Side-chain changes in a nanobody designed against BamB

The target is the outer membrane protein assembly factor BamB from Legionella clemsonensis.

Target sequence: MWRKPASVYKNMAIDDTTLYITDSDDVVWAINRQNGQVNWKQVALKARGLTEPVLMDNRVIVGDKTGLLHVLAKSNGNLISRAQLGGAITTAPSISRNNIYVMTSNGKLNRFSVS

Starting nanobody, numbered sequentially along the chain: EVQLVESGGGLVQAGGFLRLSCELRGSTFSTGVMAWFRQAPGKEREFVAGMGGLTFDGEFVKGRFTISRDNAKSTVYLQMSSLKPEDTAIYFCARRLLPEISTNYGDYDYWGRGTQVTVSS

In silico complex, binder last:
Amino acid sequence: MWRKPASVYKNMAIDDTTLYITDSDDVVWAINRQNGQVNWKQVALKARGLTEPVLMDNRVIVGDKTGLLHVLAKSNGNLISRAQLGGAITTAPSISRNNIYVMTSNGKLNRFSVS
Amino acid sequence: EVQLVESGGGLVQAGGFLRLSCELRGSTFSTGVMAWFRQAPGKEREFVAGMGGLTFDGEFVKGRFTISRDNAKSTVYLQMSSLKPEDTAIYFCARRLLPEISTNYGDYDYWGRGTQVTVSS
């Protein structure tokens, strides 16, 4: 059984099996919470100023400072979808049911859904 | 050739509703993005709603417009409710081949001719 101090991972989301982390280089990691093994990492988003990840169904969602919302597959970290908004995303998205709420730096609250 | 055919515009009283339709022809509907923009006289086209891997239903606080689709008909819809005189505009359907919704009209590859929506007080 492995452990890391909880305060080190303030930029993380967790489900029953996996920790999801945005690190300081804007790499997104999925780590098995039982043994600490890396399930996958997504390196194509480096230096984009990612928010902490949030989880929705089979998705990992991060925003970035250029105004892109990135949606990754939980299973492998591959990009499923993006949305380009009119301002930076510096606050983590909020999830409620099938909705994703994103505040951009221009003060707009944006709502996305999945169906 | 790729075509976008809008319909459903018209004159409606304030507080009313309309449903706009846009049929995509000559391109694979299930890939890429479909979006609605609008343009009032003297203004630039502004993003209204978009759909791809996600659905962007417009600003949360407004909550009045909903985009949806029927894959079998290669058609997207814009359900418009609680209409206001400020919503008066030409509404355009747009297609982006990349699977990335954008609020920038310059990022879209194909455009419909538009349909007029007029909301009277």
């Amino acid at each position: 059984m492995w452990r890391k101090p909880a305060s080190v991972y303030k930029n993380m989301a967790i489900d029953d099996t996996t920790l999801y982390i945005t690190d300081s280089d804007d790499v997104v990691w999925a780590i098995n919470r039982q043994n600490g093994q890396v399930n996958w990492k997504q390196v194509a988003l480096k230096a984009r100023g990612l928010t902490e990840p949030v989880l929705m169904d089979n998705r990992v969602i991060v925003g970035d400072k250029t105004g892109l919302l990135h949606v990754l597959a939980k299973s492998n970290g591959n990009l499923i979808s993006r949305a380009q908004l009119g301002g930076a995303i510096t606050t983590a998205p909020s999830i409620s049911r099938n909705n994703i709420y994103v505040m951009t730096s221009n003060g707009k609250l944006n709502r996305f859904s999945v169906s | 050739e790729v075509q976008l055919v809008e319909s459903g515009g018209g004159l409606v009283q304030a507080g009313g509703f309309l449903r706009l339709s846009c049929e995509l022809r000559g391109s694979t509907f299930s890939t890429g993005v479909m979006a609605w923009f609008r343009q009032a006289p003297g203004k630039e086209r502004e993003f209204v709603a978009g759909m791809g891997g996600l659905t962007f239903d417009g600003e949360f606080v407004k909550g009045r417009f909903t985009i949806s689709r029927d894959n079998a008909k290669s058609t997207v819809y814009l359900q418009m409710s609680s209409l206001k005189p400020e919503d008066t505009a030409i509404y355009f359907c747009a297609r982006r081949l990349l699977p990335e919704i954008s609020t920038n009209y310059g990022d879209y590859d194909y455009w419909g001719r538009g349909t007029q929506v007029t909301v009277s007080s």

Every structure and binding outcome described here is computed, not measured.

1. The first variant is E100V, in the binder's CDR3. E100 lies against target L68 and forms a salt bridge with target R82. On this prediction, E100V would make binding much weaker. The variant cannot be placed reliably on the target. Valine is shorter and uncharged, so the starting design may depend on glutamate's reach or charge, and that design remains the running best.

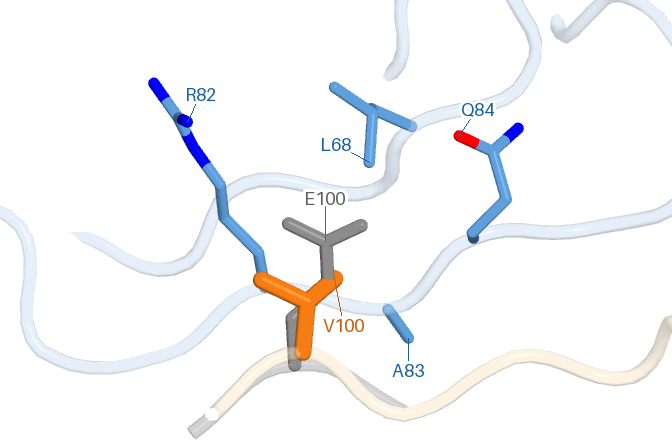
E100V is shown near target L68, R82, A83 and Q84, with the old side chain gray, the new one orange and target residues blue. Throughout, dashed lines are the polar contacts of just the one model drawn; a bond that most other predictions lack is treated as absent in the text.

2. T55I+F56L alters CDR2. T55 makes a backbone hydrogen bond with target S113, and F56 rests against target L85, N110, R111 and F112. The binder with T55I+F56L should bind about as avidly as the running best. I55 keeps the backbone bond and adds contact with target S115, while L56 retains only F112. Binder L54 gains target V114, but framework F60 loses target Y101 and L109. Gains and losses may cancel, and neither change is kept.

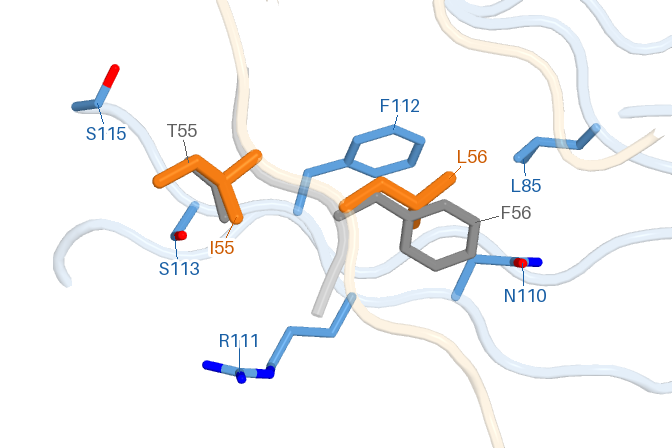
T55I+F56L is shown with target L85, N110, R111, F112, S113 and S115.

3. E100D+S102G shortens the CDR3 residue paired with target R82 and removes a side chain that grazes target Q84. The pair appears strongly detrimental to predicted binding, and no dependable binding mode emerges. Aspartate keeps the charge but may fall short of R82, while glycine may loosen the loop. Either could be responsible.

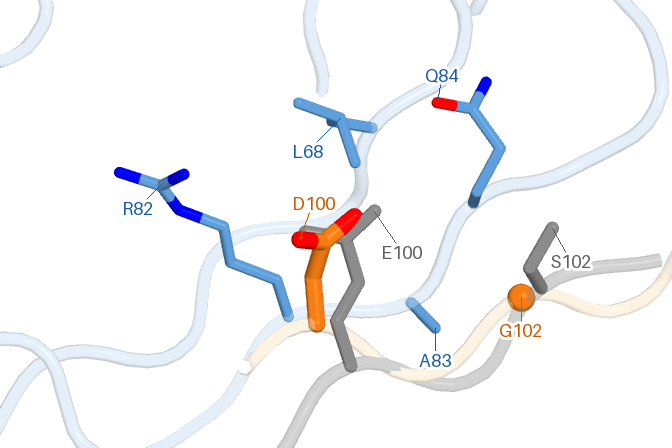
E100D+S102G is shown with target L68, R82, A83 and Q84.

4. P99H replaces a CDR3 proline that only brushes target S81 and R82. On this prediction, P99H would leave binding essentially unchanged. H99 stays marginally in touch with R82, and binder F60 loses contact with target R111. Position 99 probably contributes little through its side chain here, and proline stays.

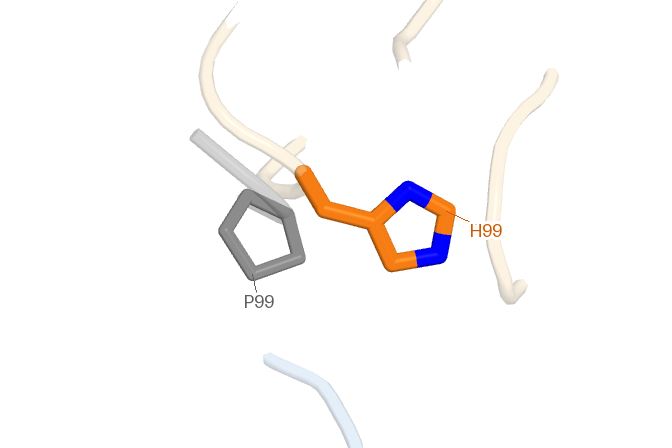
P99H is shown with no target residue close enough to be drawn.

5. D57Y+T103V changes both loops. D57 in CDR2 holds target R111 through a salt bridge and a backbone hydrogen bond. T103 in CDR3 bonds to the backbone of target Q84 and touches L85. The binder with D57Y+T103V should bind more avidly than the running best, and it takes that place.

The modelled pose shifts. Y57 bonds to the backbone of target S113, which T55 releases, and L54 trades target F112 for I80, S81 and V114. V103 keeps its contacts and also reaches F112. Exchanging a hydroxyl for a methyl plausibly suits this nonpolar patch, but neither change can be credited alone.

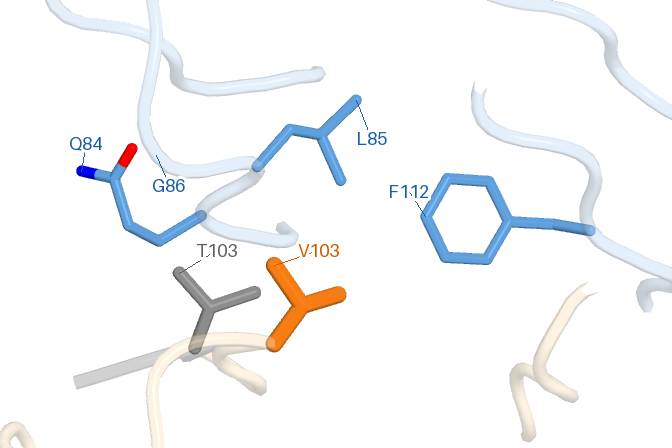
T103V is shown with target Q84, L85, G86 and F112.

6. L54Y+F56N replaces two hydrophobic CDR2 residues. L54 now sits among target V71, I80, S81 and V114, and F56 meets target A83, F112 and V114. The pair appears highly detrimental to predicted binding, leaving no credible model of the complex. Tyrosine may crowd the leucine's site, and asparagine offers little nonpolar surface, but their effects are not separated.

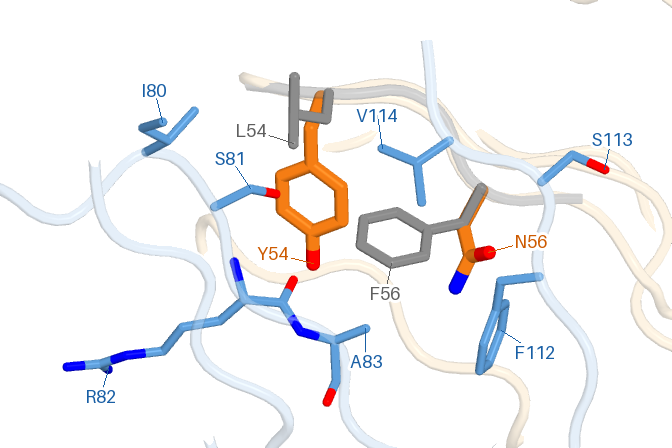
L54Y+F56N is laid onto the earlier design's pose, with target I80, S81, R82, A83, F112, S113 and V114.

7. L54S alone puts a small polar residue where leucine meets target V71, I80, S81 and V114. On this prediction, L54S would make binding far weaker. The model finds no trustworthy position for the binder. Serine probably leaves this largely hydrophobic part of the target's strands uncovered, which suggests that L54 is an anchor.

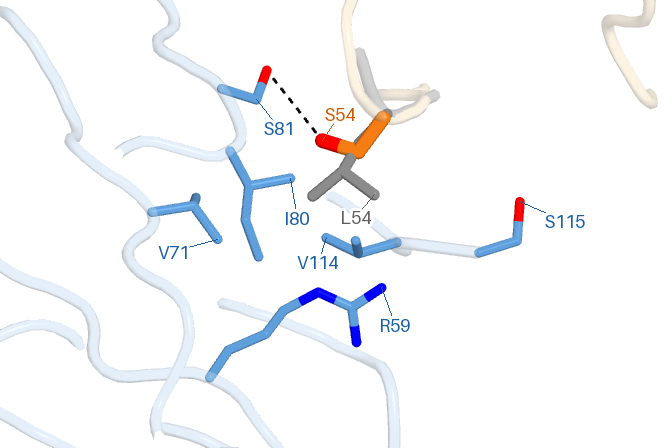
L54S is shown with target R59, V71, I80, S81, V114 and S115.

8. L54F+I101V enlarges the same CDR2 residue and trims one in CDR3. I101 touches target A83 and makes backbone hydrogen bonds with R82 and Q84. The binder with L54F+I101V should bind less avidly than the running best. V101 preserves those contacts. F54 keeps target V71 and V114, reaches R59 and bonds through its backbone to S81, but loses I80, while binder T55 loses a hydrogen bond to target S115. The ring may fit less well than leucine, although the smaller valine could also contribute.

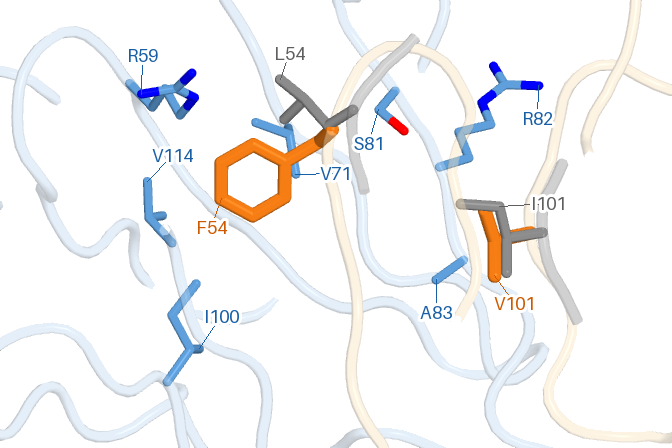
L54F+I101V is shown with target R59, V71, S81, R82, A83, I100 and V114.

9. L54S+S102Q combines serine at the site around target V71 with a longer replacement for S102, which rests against target Q84. The pair appears severely detrimental to predicted binding, and the binder's placement becomes uncertain. L54S does this by itself, so little can be learned about glutamine at 102.

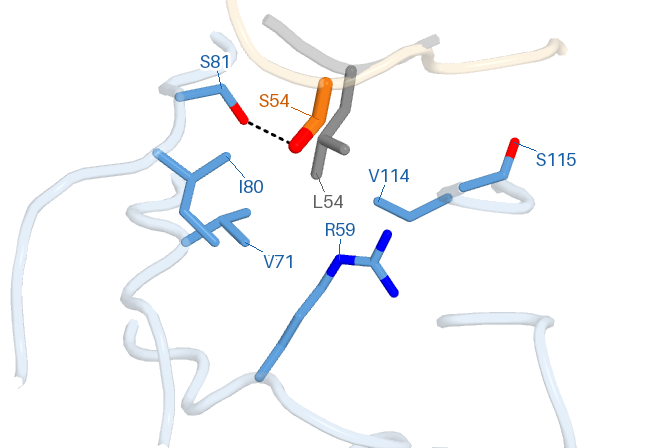
L54S is shown with target R59, V71, I80, S81, V114 and S115.

10. T55I alone removes the hydroxyl from a CDR2 residue that now hydrogen-bonds to target S115. On this prediction, T55I would make binding no different to speak of. The pose moves: I55 leans on S115 and pairs with the backbone of target S113, while binder G52 and G53 bond to S115. L54 regains target F112 but gives up I80, S81 and V114. This looks like an even exchange, and the change is not kept.

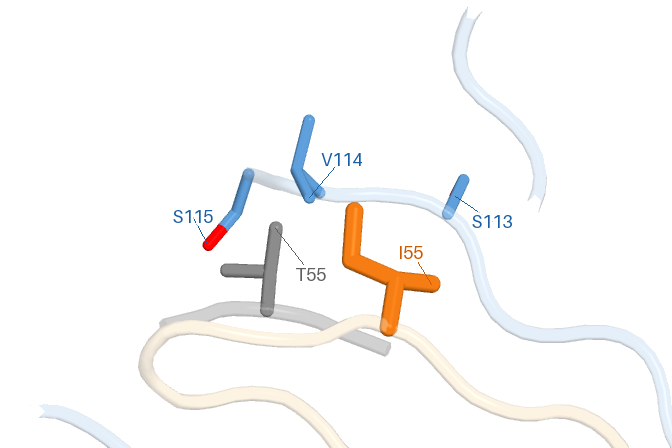
T55I is shown with target S113, V114 and S115.

11. T55I+F56Y again replaces the threonine bonded to target S115, and adds a hydroxyl to the ring that meets target A83, F112 and V114. The binder with T55I+F56Y should bind more avidly than the running best, and both changes are carried forward. The pose shifts, with G52, G53 and I55 making the same bonds as in variant 10. Y56 stays against F112 and hydrogen-bonds to target N110. Since T55I alone is neutral, the gain probably comes from tyrosine serving both a nonpolar and a polar neighbor, at least alongside I55.

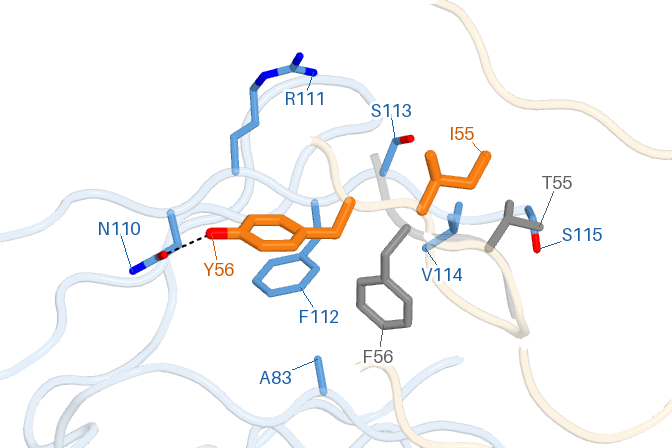
T55I+F56Y is shown with target A83, N110, R111, F112, S113, V114 and S115.

12. S102T adds a methyl group to a CDR3 residue that now has no consistent contact with the target. The change appears beneficial to predicted binding and joins the running best. T102 only skims target Q84, while in the other loop Y56 gains a hydrogen bond to target K108. The local contact hardly explains the gain; the branched side chain may steady CDR3.

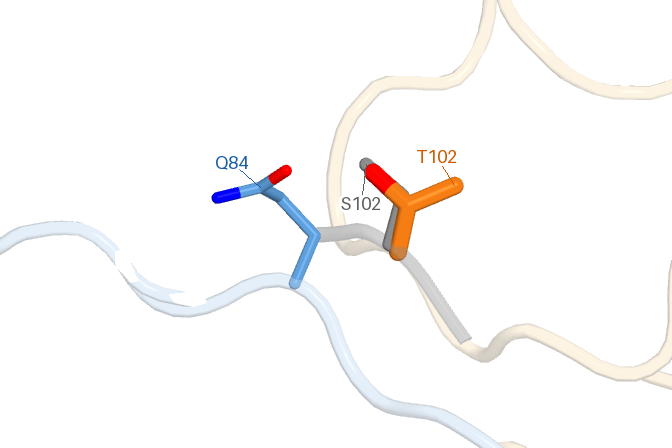
S102T is shown with target Q84.

13. G53P+L54S changes neighbors in CDR2. G53 makes a backbone hydrogen bond with target S115, and L54 lies against target V71 and F112. On this prediction, G53P+L54S would make binding much weaker. No convincing complex is obtained. Proline restricts the backbone and lacks an amide hydrogen, but the loss of leucine may be enough, as in variant 7.

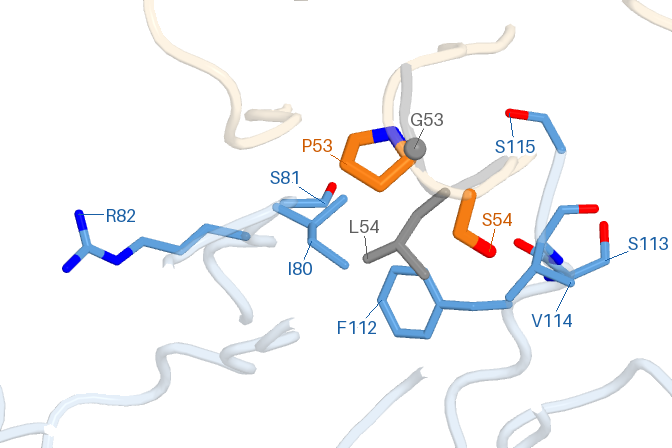
G53P+L54S is laid onto the earlier design's pose, with target I80, S81, R82, F112, S113, V114 and S115.

14. P99Q+E100V alters CDR3, where P99 now bonds to the backbone of target R82 and E100 lies along target L68, R82 and A83. The binder with P99Q+E100V should bind roughly as avidly as the running best. Q99 keeps the backbone bond and touches target S81, while V100 keeps R82 and A83 but loses L68. The contrast with variant 1 may arise because E100 no longer forms its salt bridge in the running best, or because Q99 compensates. Neither change is adopted.

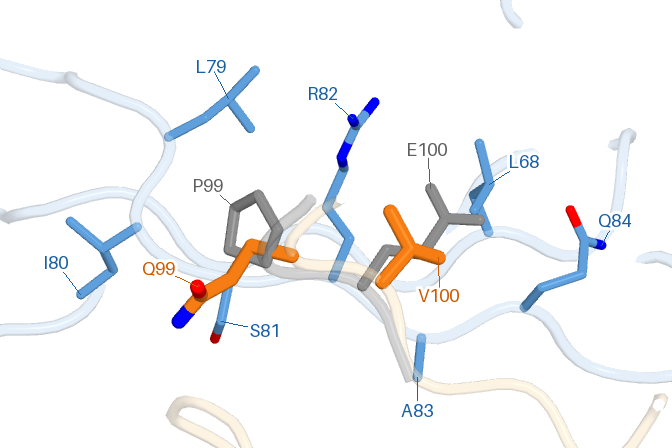
P99Q+E100V is shown with target L68, L79, I80, S81, R82, A83 and Q84.

15. L54M+I101K replaces the leucine against target V71 and F112, and the isoleucine that covers target A83 and pairs with the backbone of R82 and Q84. The pair appears strongly detrimental to predicted binding, with no reliable docked arrangement. Lysine brings positive charge to a nonpolar contact beside R82, and flexible methionine may fill the leucine's site less snugly. The blame cannot be divided.

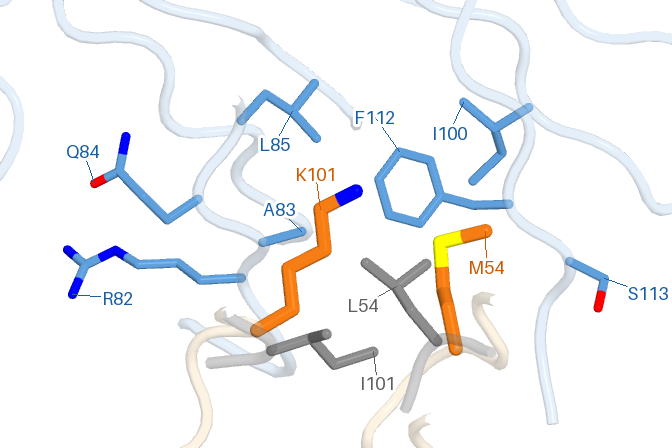
L54M+I101K is laid onto the earlier design's pose, with target R82, A83, Q84, L85, I100, F112 and S113.

16. Y56L removes the CDR2 ring that rests on target F112 and hydrogen-bonds to K108 and N110. On this prediction, Y56L would make binding far weaker. The complex still forms in the model, with L56 against target L85 and F112, but those hydrogen bonds vanish, as does the backbone bond from P99 to target R82. Leucine is tolerated in variant 2, where it replaces phenylalanine, so the cost here probably reflects tyrosine's polar contacts in this pose.

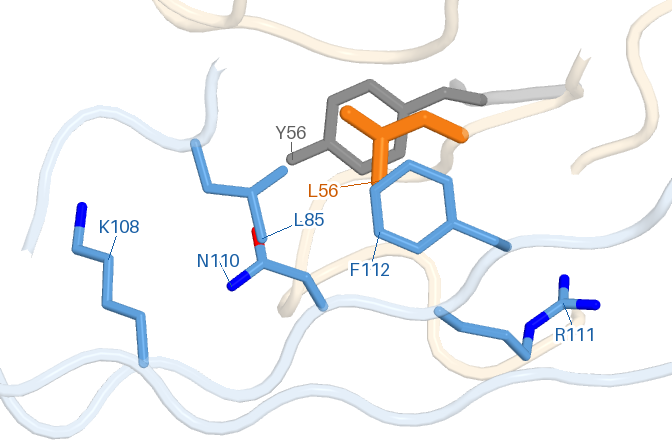
Y56L is shown with target L85, K108, N110, R111 and F112.

17. I55Y+I101Y puts a large aromatic residue in each loop. I55 pairs with the backbone of target S113 and touches S115; I101 pairs with target R82 and Q84 and touches A83. The binder with I55Y+I101Y should bind much less avidly than the running best. Its position on the target is unresolved. Both isoleucines lie where the two backbones approach closely, so either ring might disrupt the pairing.

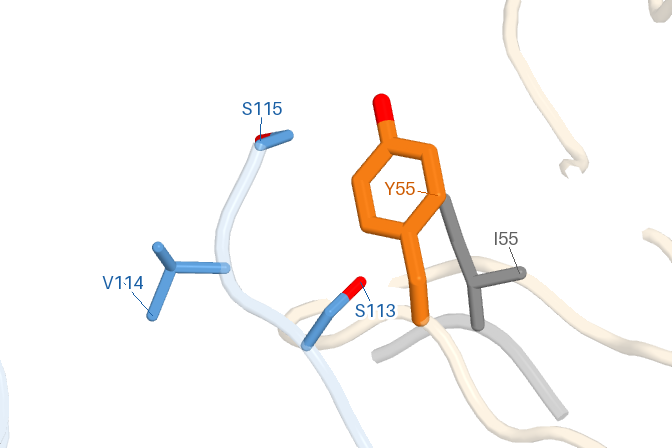
I55Y is shown with target S113, V114 and S115.

18. E100G+T102N removes the side chain lying along target L68, R82 and A83, and replaces the threonine that skims target Q84. The pair appears highly detrimental to predicted binding, and no well-supported complex results. Both changes flank I101, so lost packing or a looser CDR3 could disturb its backbone bonds, though neither change is tested alone.

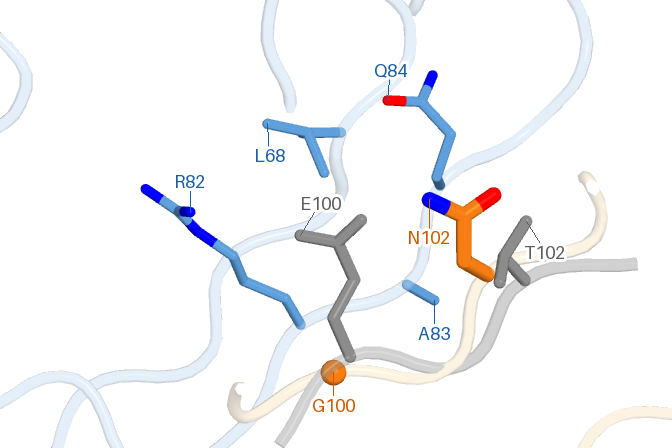
E100G+T102N is shown with target L68, R82, A83 and Q84.

The best design overall is variant 12, which carries T55I+F56Y+D57Y+S102T+T103V. It is predicted to bind far better than the starting nanobody, and its interface is modelled with confidence.

Final sequence: EVQLVESGGGLVQAGGFLRLSCELRGSTFSTGVMAWFRQAPGKEREFVAGMGGLIYYGEFVKGRFTISRDNAKSTVYLQMSSLKPEDTAIYFCARRLLPEITVNYGDYDYWGRGTQVTVSS

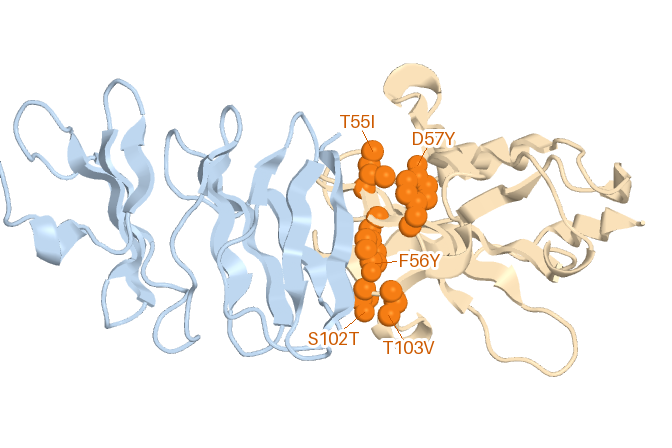
The whole final complex is shown with the target pale blue, the binder pale orange and the side chains that differ from the start as orange spheres.

The predictions favor a binder that pairs backbone to backbone with two stretches of BamB. In CDR2, G53 and I55 engage target S115 and S113; in CDR3, P99 and I101 engage target R82 and Q84. Among side chains, they favor leucine at binder position 54, against target V71 and F112, and tyrosine at 56, where it can rest on F112 and hydrogen-bond to K108 and N110. Position 101 seems suited to a branched aliphatic residue over target A83, and position 100 to a side chain that covers R82 and A83, with the need for charge depending on context. Threonine is preferred to serine at 102, while I55, Y57 and V103 are supported only in combination with other changes.

The clearest changes to avoid, on these predictions, are serine at 54 and the exchange of tyrosine for leucine at 56. Aromatic residues at 54, tyrosine at 55, lysine or tyrosine at 101, aspartate at 100 and glycine at 100 or 102 also occur only in variants predicted to bind more weakly, although each is accompanied by a second change.